# Mutating an antibody Fv against a DUF4351 domain-containing protein

The target is a DUF4351 domain-containing protein from Thiotrichaceae.

Target sequence (residues cited without a prefix): MILSPVYEKSRNQAMLQGHIEERYSVVENLLKLRFGIDEALSQLIEPLVQMPREESLQLLMQCSREELLAQFEQT

Starting Fv (heavy chain H: and light chain L:, each numbered sequentially): VH: EVQLVESGGGLVQPGGSLRLSCAASGFNVRYYYIHWVRQAPGKGLEWLGEIFAYNGYTDYADSVKGRFTISADTSKNTAYLQMNSLRAEDTAVYYCARGIVTRQMVALAYWGQGTLVTVSS VL: DIQMTQSPSSLSASVGDRVTITCRASQDISNYLAWYQQKPGKAPKLLIYSASTLQSGVPSRFSGSGSGTDFTLTISSLQPEDFATYYCQQLWSLPFTFGQGTKVEIK

Structure prediction before any mutation:
Amino acid sequence: MILSPVYEKSRNQAMLQGHIEERYSVVENLLKLRFGIDEALSQLIEPLVQMPREESLQLLMQCSREELLAQFEQT
Amino acid sequence: EVQLVESGGGLVQPGGSLRLSCAASGFNVRYYYIHWVRQAPGKGLEWLGEIFAYNGYTDYADSVKGRFTISADTSKNTAYLQMNSLRAEDTAVYYCARGIVTRQMVALAYWGQGTLVTVSS
Amino acid sequence: DIQMTQSPSSLSASVGDRVTITCRASQDISNYLAWYQQKPGKAPKLLIYSASTLQSGVPSRFSGSGSGTDFTLTISSLQPEDFATYYCQQLWSLPFTFGQGTKVEIK
């Protein structure tokens, strides 16, 4: 799909801002469903929401709790 | 505790180059947007650009596009601002900032202390 | 680019006064607006996001309102620590521009 110049100029932020509530809810609910959410997992919501949608969903569906926490750990 | 610390500011002649660092702690810089904002002496804030280190995405304000480059080294948890072809009007305090993602929007909640760049003959 | 125009550029007020600062966007930005406070020699501090939502730890005397193009920051009862410069920023579209600032001084 070819996007307009204005849309592409603001693509990352416009995609996030336009859908942030839904993306936040999906991430939060998948964490709750798979693991039960706690303070450590709740800190992952921000990075998971900011990642490309398909990549974050793959992590949420395929990683164990420990693998997911390790993915975002500061090096 | 989320912290950002800028460094690398100093005096440089017009036409020169300088690289600023934004050392992050308390979070993995790979998974957050890092923004650069500057403030000329006695003037307001000017957004310069951003990076998302996870995929290397960058964007820049027109005033610096082509002259400034934002990069990150995730192994050092650090973002950089490479400034080339510096001009007198680039004299400013340079800040890095990290956003927070709320249910409603992203906003710049975490800022470093700033580093001064002076471009003068 | 979206231009953000603040008014007034400066004001003088006494402790206890109600202070109102306005910010106007050159196009509709919905509620994607943040307010920042900056004291001399310090980095900006986020006060309000989404036009009206108070950032954690910010005193309740600060409030924001508006949508579309016209936005207002209000300090209901000015305190000594509120003397600072205030900036709005739009986060609707790149580049994420700031207003020029409003300096609040003690009378």

All structures and binding outcomes here are computed rather than measured.

## 1. H:Y32P and H:Y57M

This pair sharply reduces predicted binding relative to the start, our initial working design. H:Y32 in CDR-H1 rests against E46 and P47, and H:Y57 in CDR-H2 against N12. The variant cannot be placed reliably. Both aromatic rings are gone and proline constrains the backbone, so either mutation could be responsible.

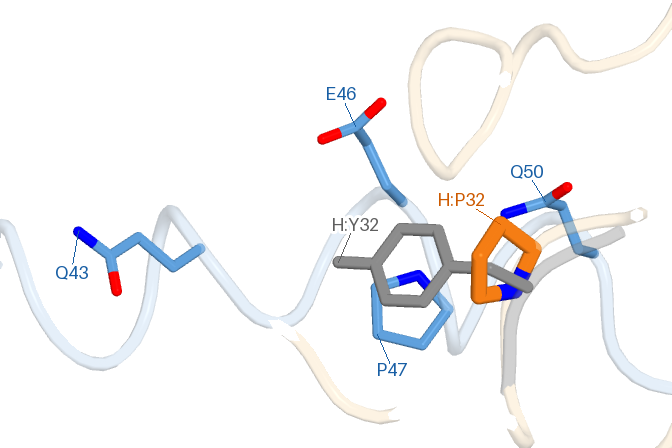
H:Y32P overlaid on the earlier pose near E46 and P47, with the old side chain gray, the new one orange and target residues blue. In every panel, a dashed line is a polar contact in that particular model; some don't hold up in repeat predictions, and the text doesn't count them.

## 2. L:Y32W

With L:Y32W in CDR-L1, the Fv is expected to be a weaker binder. The tyrosine lies against Q17 and hydrogen-bonds to its backbone. Tryptophan is larger and lacks the hydroxyl, which may matter, though its binding geometry is uncertain.

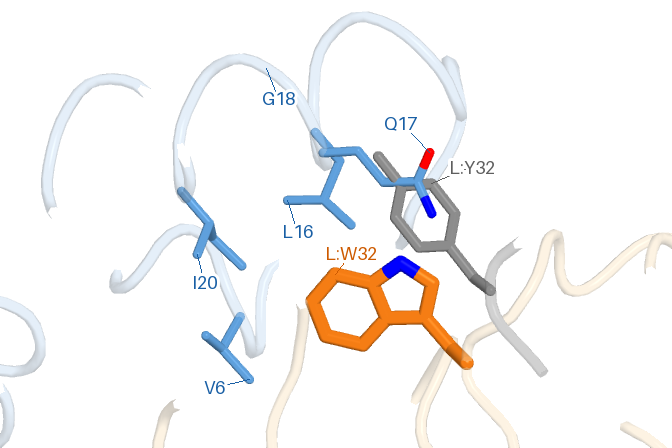
L:Y32W beside L16, Q17 and G18.

## 3. H:I100T and H:V106P

These CDR-H3 mutations rank far lower. H:I100 only grazes E46, while H:V106 contacts L16 and makes a backbone hydrogen bond to Q17. Proline lacks a backbone NH and could distort the loop, but there is no dependable pose, and threonine may contribute too.

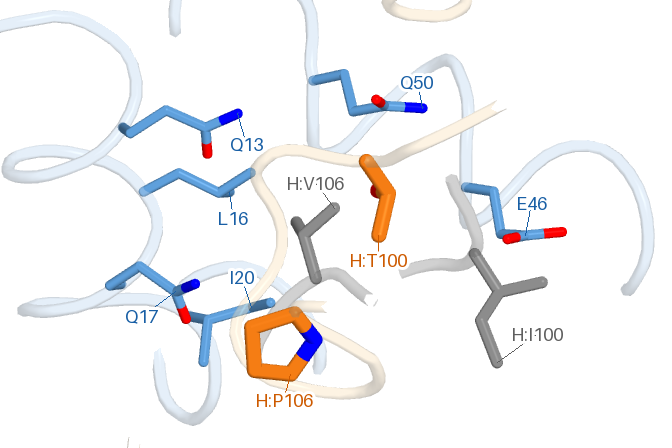
H:I100T and H:V106P overlaid on the earlier pose near L16, Q17 and E46.

## 4. H:F52V and H:T102I

Predicted affinity decreases steeply with this combination. H:F52 in CDR-H2 covers Q50 and M51, whereas H:T102 in CDR-H3 just brushes I20 and Y24. Valine may be too short to replace the ring, but the complex is uncertain and the two effects cannot be separated.

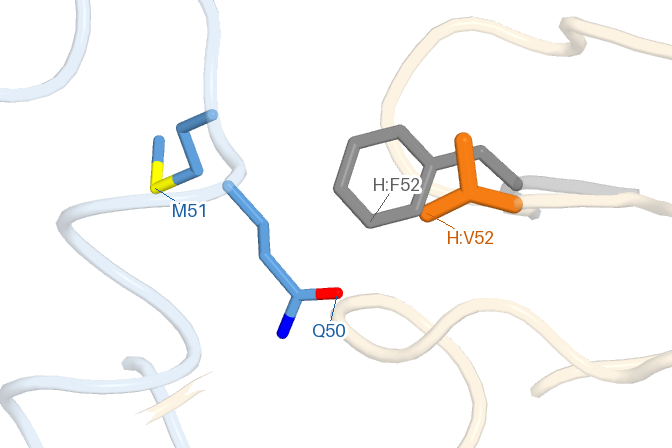
H:F52V overlaid on the earlier pose beside Q50 and M51.

## 5. H:H35Y

H:H35Y in CDR-H1 improves predicted binding and joins the working design. Both histidine and tyrosine make only marginal contact with Q13. Elsewhere, L:L94 gains contact with Q13 and H:T74 loses its backbone hydrogen bond to T75. These shifts do not clearly explain the gain.

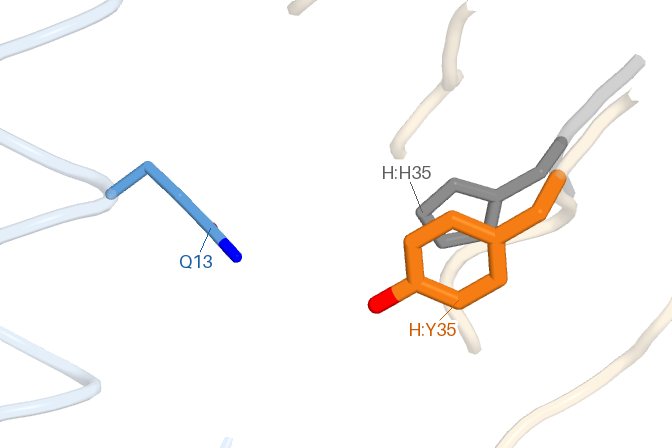
H:H35Y next to Q13.

## 6. H:Y32K and L:Y32T

Replacing both tyrosines gives a much weaker predicted binder. H:Y32 sits against E46, and L:Y32 contacts Q17 and hydrogen-bonds to its backbone. Lysine could in principle pair with E46, but no trustworthy pose emerges. Losing either ring might account for the drop.

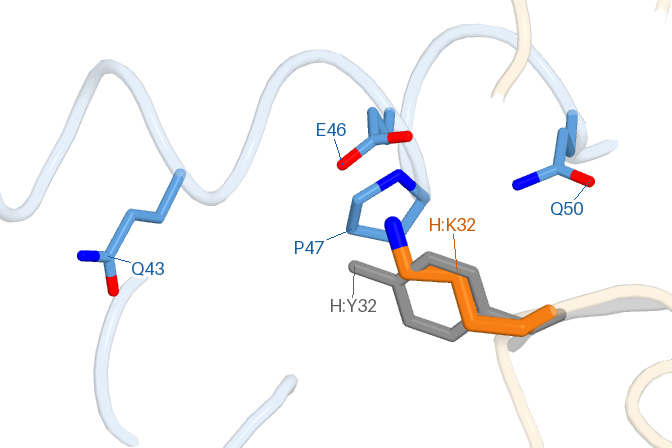
H:Y32K overlaid on the earlier pose near E46 and P47.

## 7. H:G26S and H:V106W

Predicted affinity increases, and both mutations are carried forward. In the working design, H:V106 only skims Q17 and I20. Tryptophan spreads across Q13, L16, Q17 and I20, and its broad ring plausibly suits this partly hydrophobic patch.

In CDR-H1, H:S26 turns glycine's faint contact with Q74 into a backbone hydrogen bond, although H:F27 loses its own. H:Y33 also gains a hydrogen bond to the N12 backbone. This variant alone cannot divide the credit.

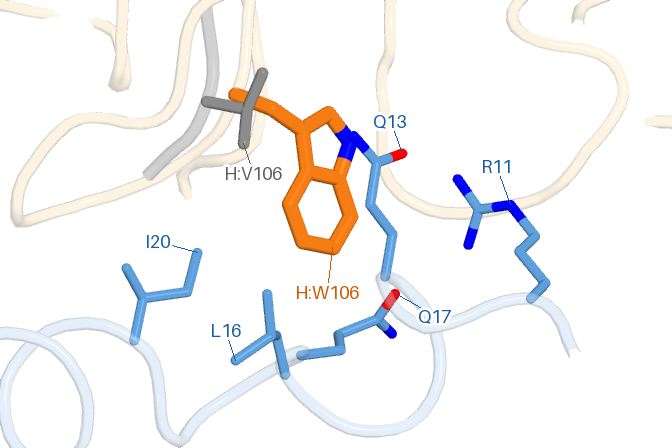
H:V106W among Q13, L16, Q17 and I20.

## 8. H:R98Y and L:L94W

This variant ranks far below the working design. H:R98 in CDR-H3 forms a salt bridge with E46, and L:L94 in CDR-L3 now leans on R11. Tyrosine cannot supply the charge, and tryptophan may crowd R11. Without a reliable pose, both explanations remain open.

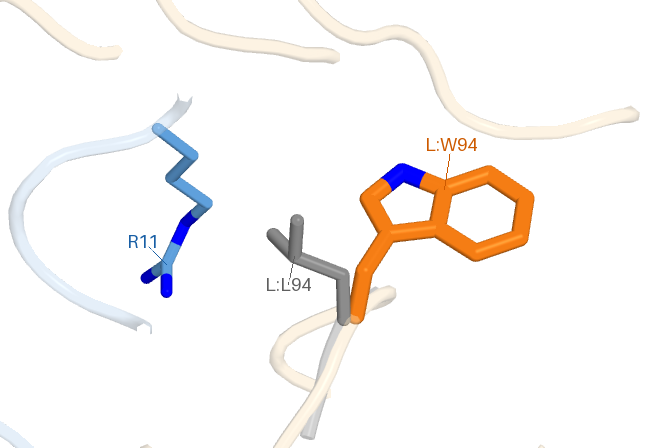
L:L94W overlaid on the earlier pose beside R11.

## 9. H:Y54K and L:F96L

Predicted binding is greatly reduced by this pair. H:Y54 in CDR-H2 lies across M51, P52 and E55 and hydrogen-bonds to E55. Lysine makes a salt bridge with E55 but gives up that packing.

In CDR-L3, leucine loses the contact H:F52's counterpart across the Fv, L:F96, made with R11, and hardly reaches L16. The hydrogen bond H:Y35 now makes to Q13 also disappears. The new charge pair apparently cannot offset the combined losses.

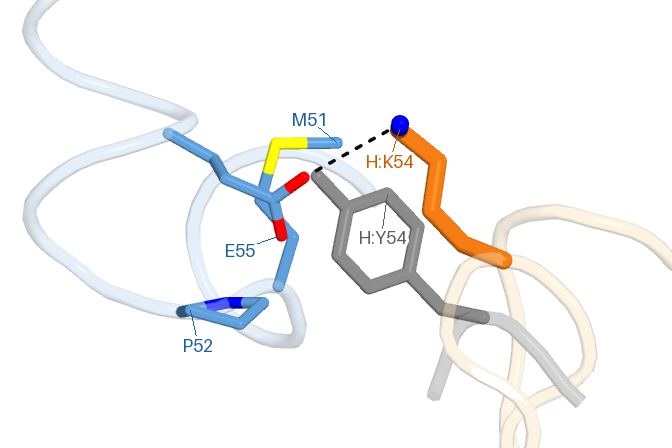
H:Y54K beside M51, P52 and E55.

## 10. H:Y32H and H:W106F

Together, these are expected to weaken binding. Histidine keeps only light contact with E46 and P47, where H:Y32 sat snugly. Phenylalanine retains L16 but loses tryptophan's packing with Q13, Q17 and I20. Both smaller rings cover less target, so both may contribute.

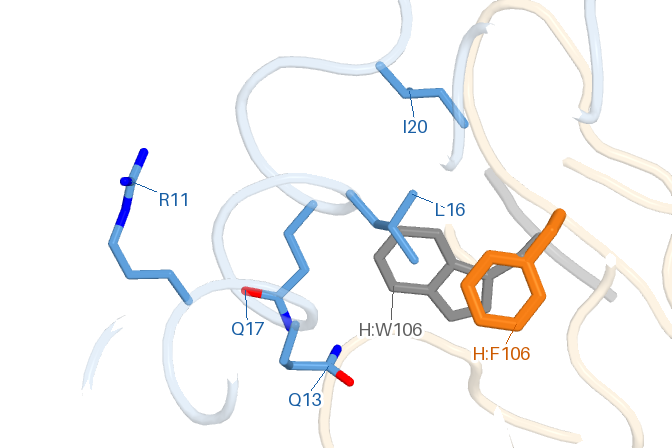
H:W106F near Q13, L16, Q17 and I20.

## 11. H:G99K

H:G99K in CDR-H3 causes a large decrease in predicted affinity. Glycine scarcely meets E46, while lysine reaches Q50. However, H:Y31 loses P47, and H:Y33 loses Q13 and its hydrogen bond to N12. The long side chain probably disturbs its neighbors, outweighing even a new salt bridge between H:D59 and K9.

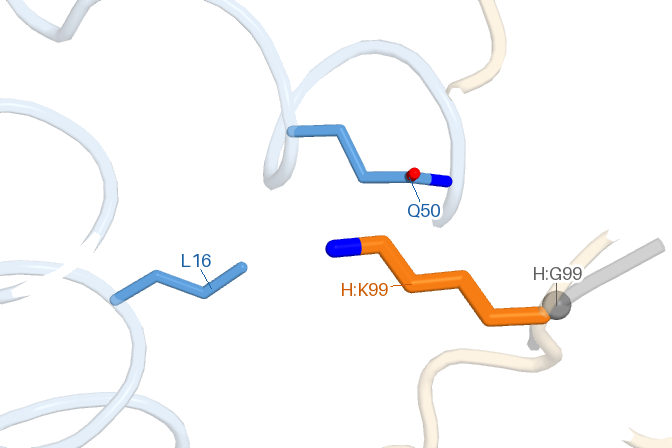
H:G99K near L16 and Q50.

## 12. H:W106V

Restoring valine while keeping H:S26 reduces predicted binding. Tryptophan's coverage of Q13, L16, Q17 and I20 shrinks to a glancing contact with I20, and H:Y33 loses its contacts with N12 and Q13. This isolates tryptophan as a contributor to the gain in variant 7.

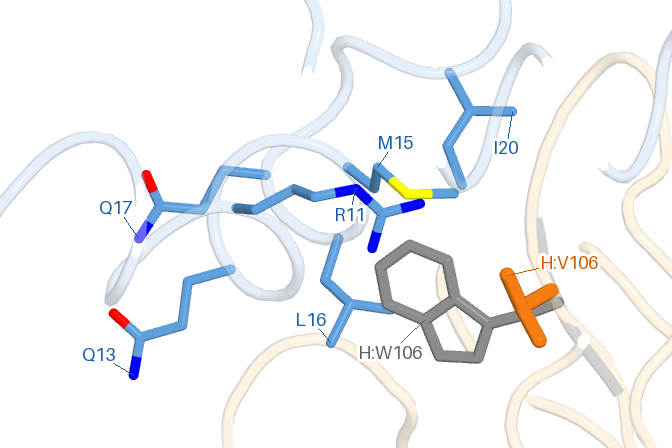
H:W106V near Q13, L16, Q17 and I20.

## 13. H:Y35E

With H:Y35E, the design ranks much lower. Tyrosine hydrogen-bonds to Q13, whereas the glutamate variant has no clear binding mode. This position usually faces inward among the loops, where a shorter, charged side chain may be poorly accommodated.

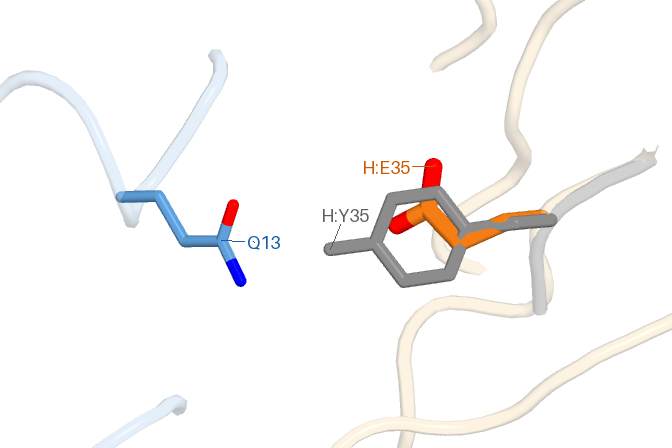
H:Y35E overlaid on the earlier pose beside Q13.

## 14. H:Y32F and H:W106L

This Fv is expected to be a weaker binder. Phenylalanine preserves the contacts of H:Y32 with E46 and P47. Leucine only brushes I20 in the patch H:W106 covered, and H:Y35 loses its hydrogen bond to Q13. Given variant 12, losing tryptophan is the likelier cause, though it is not isolated here.

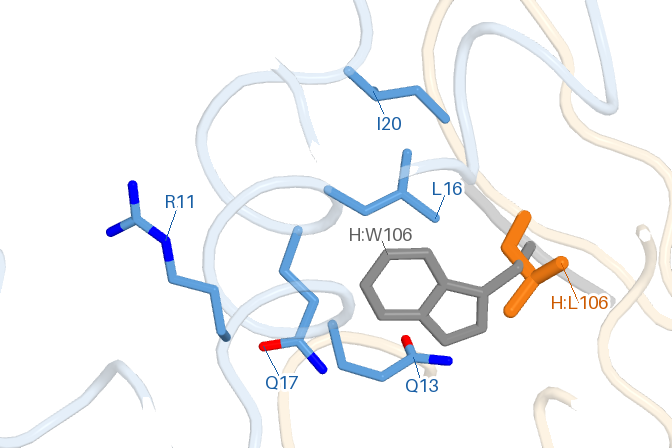
H:W106L near Q13, L16, Q17 and I20.

## 15. H:F52Y

H:F52Y raises predicted affinity and enters the working design. Phenylalanine rests on Q50, while tyrosine instead hydrogen-bonds to the M51 backbone. The added hydroxyl likely gives the ring a polar anchor, enough to outweigh H:Y31 losing contact with P47 and L:F96 with R11.

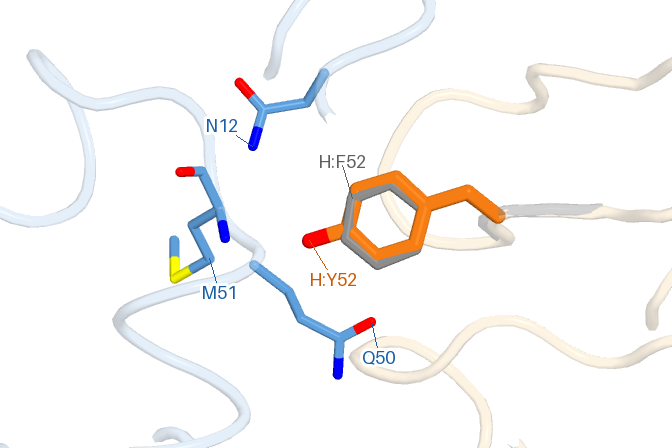
H:F52Y beside Q50 and M51.

## 16. H:I100E

Predicted binding falls sharply with H:I100E. Isoleucine now sits against E46, so glutamate would bring like charges together, close to the H:R98 salt bridge. Repulsion is a reasonable inference, although the variant's pose is too uncertain to confirm it.

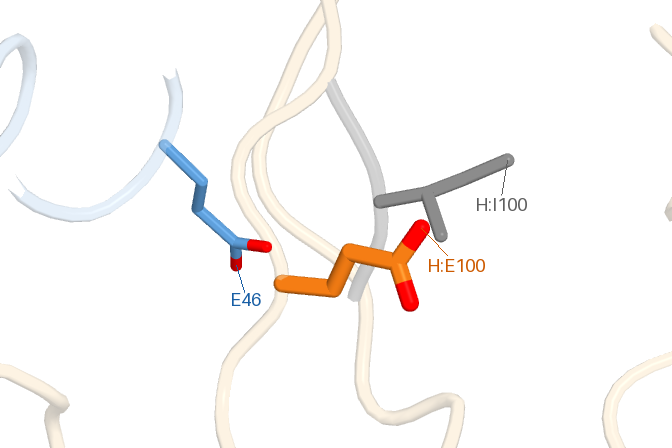
H:I100E next to E46.

## 17. L:Y32L

The L:Y32L variant ranks lower. Tyrosine here contacts Q17 and hydrogen-bonds to the G18 backbone. Leucine keeps the Q17 contact but cannot make that bond, and H:W106 loses I20. Since tryptophan also fared worse, tyrosine's particular shape and hydroxyl seem to matter.

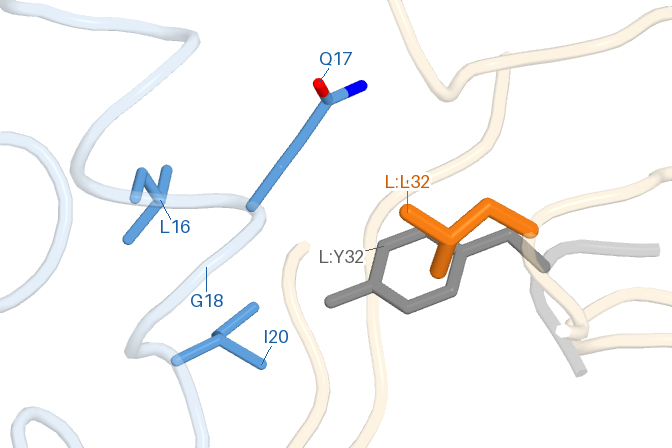
L:Y32L beside Q17, G18 and I20.

## 18. H:R103M

H:R103M in CDR-H3 is expected to bind far more weakly. Arginine lies against Y24, forms a salt bridge with E28 and makes a backbone-to-backbone hydrogen bond with E21. Methionine is long but neutral, so the missing charge is a likely cause, though the complex cannot be modelled reliably.

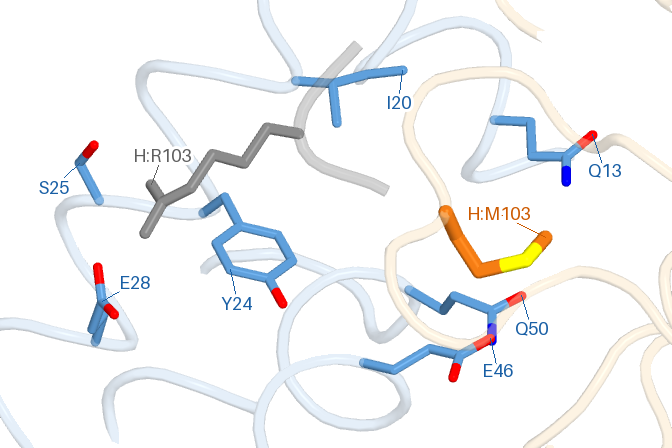
H:R103M overlaid on the earlier pose near Y24 and E28.

## What this target wants from a binder

The best design is variant 15, carrying H:G26S, H:H35Y, H:F52Y and H:V106W. It ranks far higher than the start, and its interface is predicted with confidence.

Final sequence: VH: EVQLVESGGGLVQPGGSLRLSCAASSFNVRYYYIYWVRQAPGKGLEWLGEIYAYNGYTDYADSVKGRFTISADTSKNTAYLQMNSLRAEDTAVYYCARGIVTRQMWALAYWGQGTLVTVSS VL: DIQMTQSPSSLSASVGDRVTITCRASQDISNYLAWYQQKPGKAPKLLIYSASTLQSGVPSRFSGSGSGTDFTLTISSLQPEDFATYYCQQLWSLPFTFGQGTKVEIK

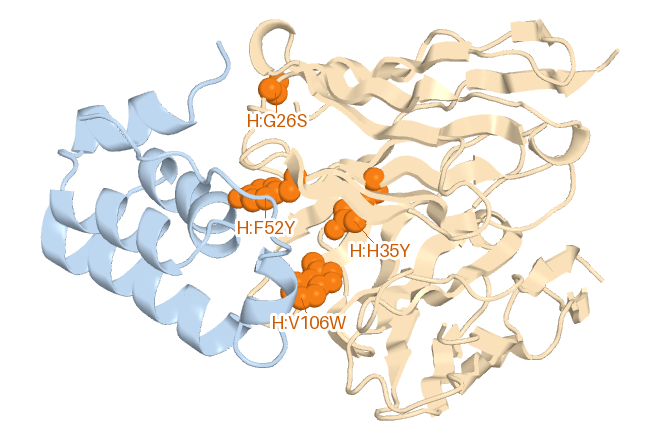
The final complex, with the target pale blue, the binder pale orange and side chains that differ from the start as orange spheres.

The predictions favor a broad aromatic at H:106, where tryptophan covers Q13, L16, Q17 and I20. They favor tyrosines that can reach polar partners: H:Y35 to Q13, H:Y52 to the M51 backbone and L:Y32 to the G18 backbone. Near the acidic residues, they favor H:R103 opposite E28 and uncharged H:I100 beside E46, with glycine retained at H:99.

Other contacts look worth keeping but were changed only in pairs: H:R98 with E46, H:Y32 with E46 and P47, and H:Y54 with M51, P52 and E55. H:S26, H:N28 and H:Y31 hold the target's Q71 to Q74 stretch, although the serine's own benefit is unresolved.

The predictions argue against shrinking H:W106, neutralizing H:R103, replacing L:Y32 with leucine or tryptophan, and introducing glutamate at H:35 or H:100 or lysine at H:99. A new contact is not expected to help if it costs the surrounding loops their fit.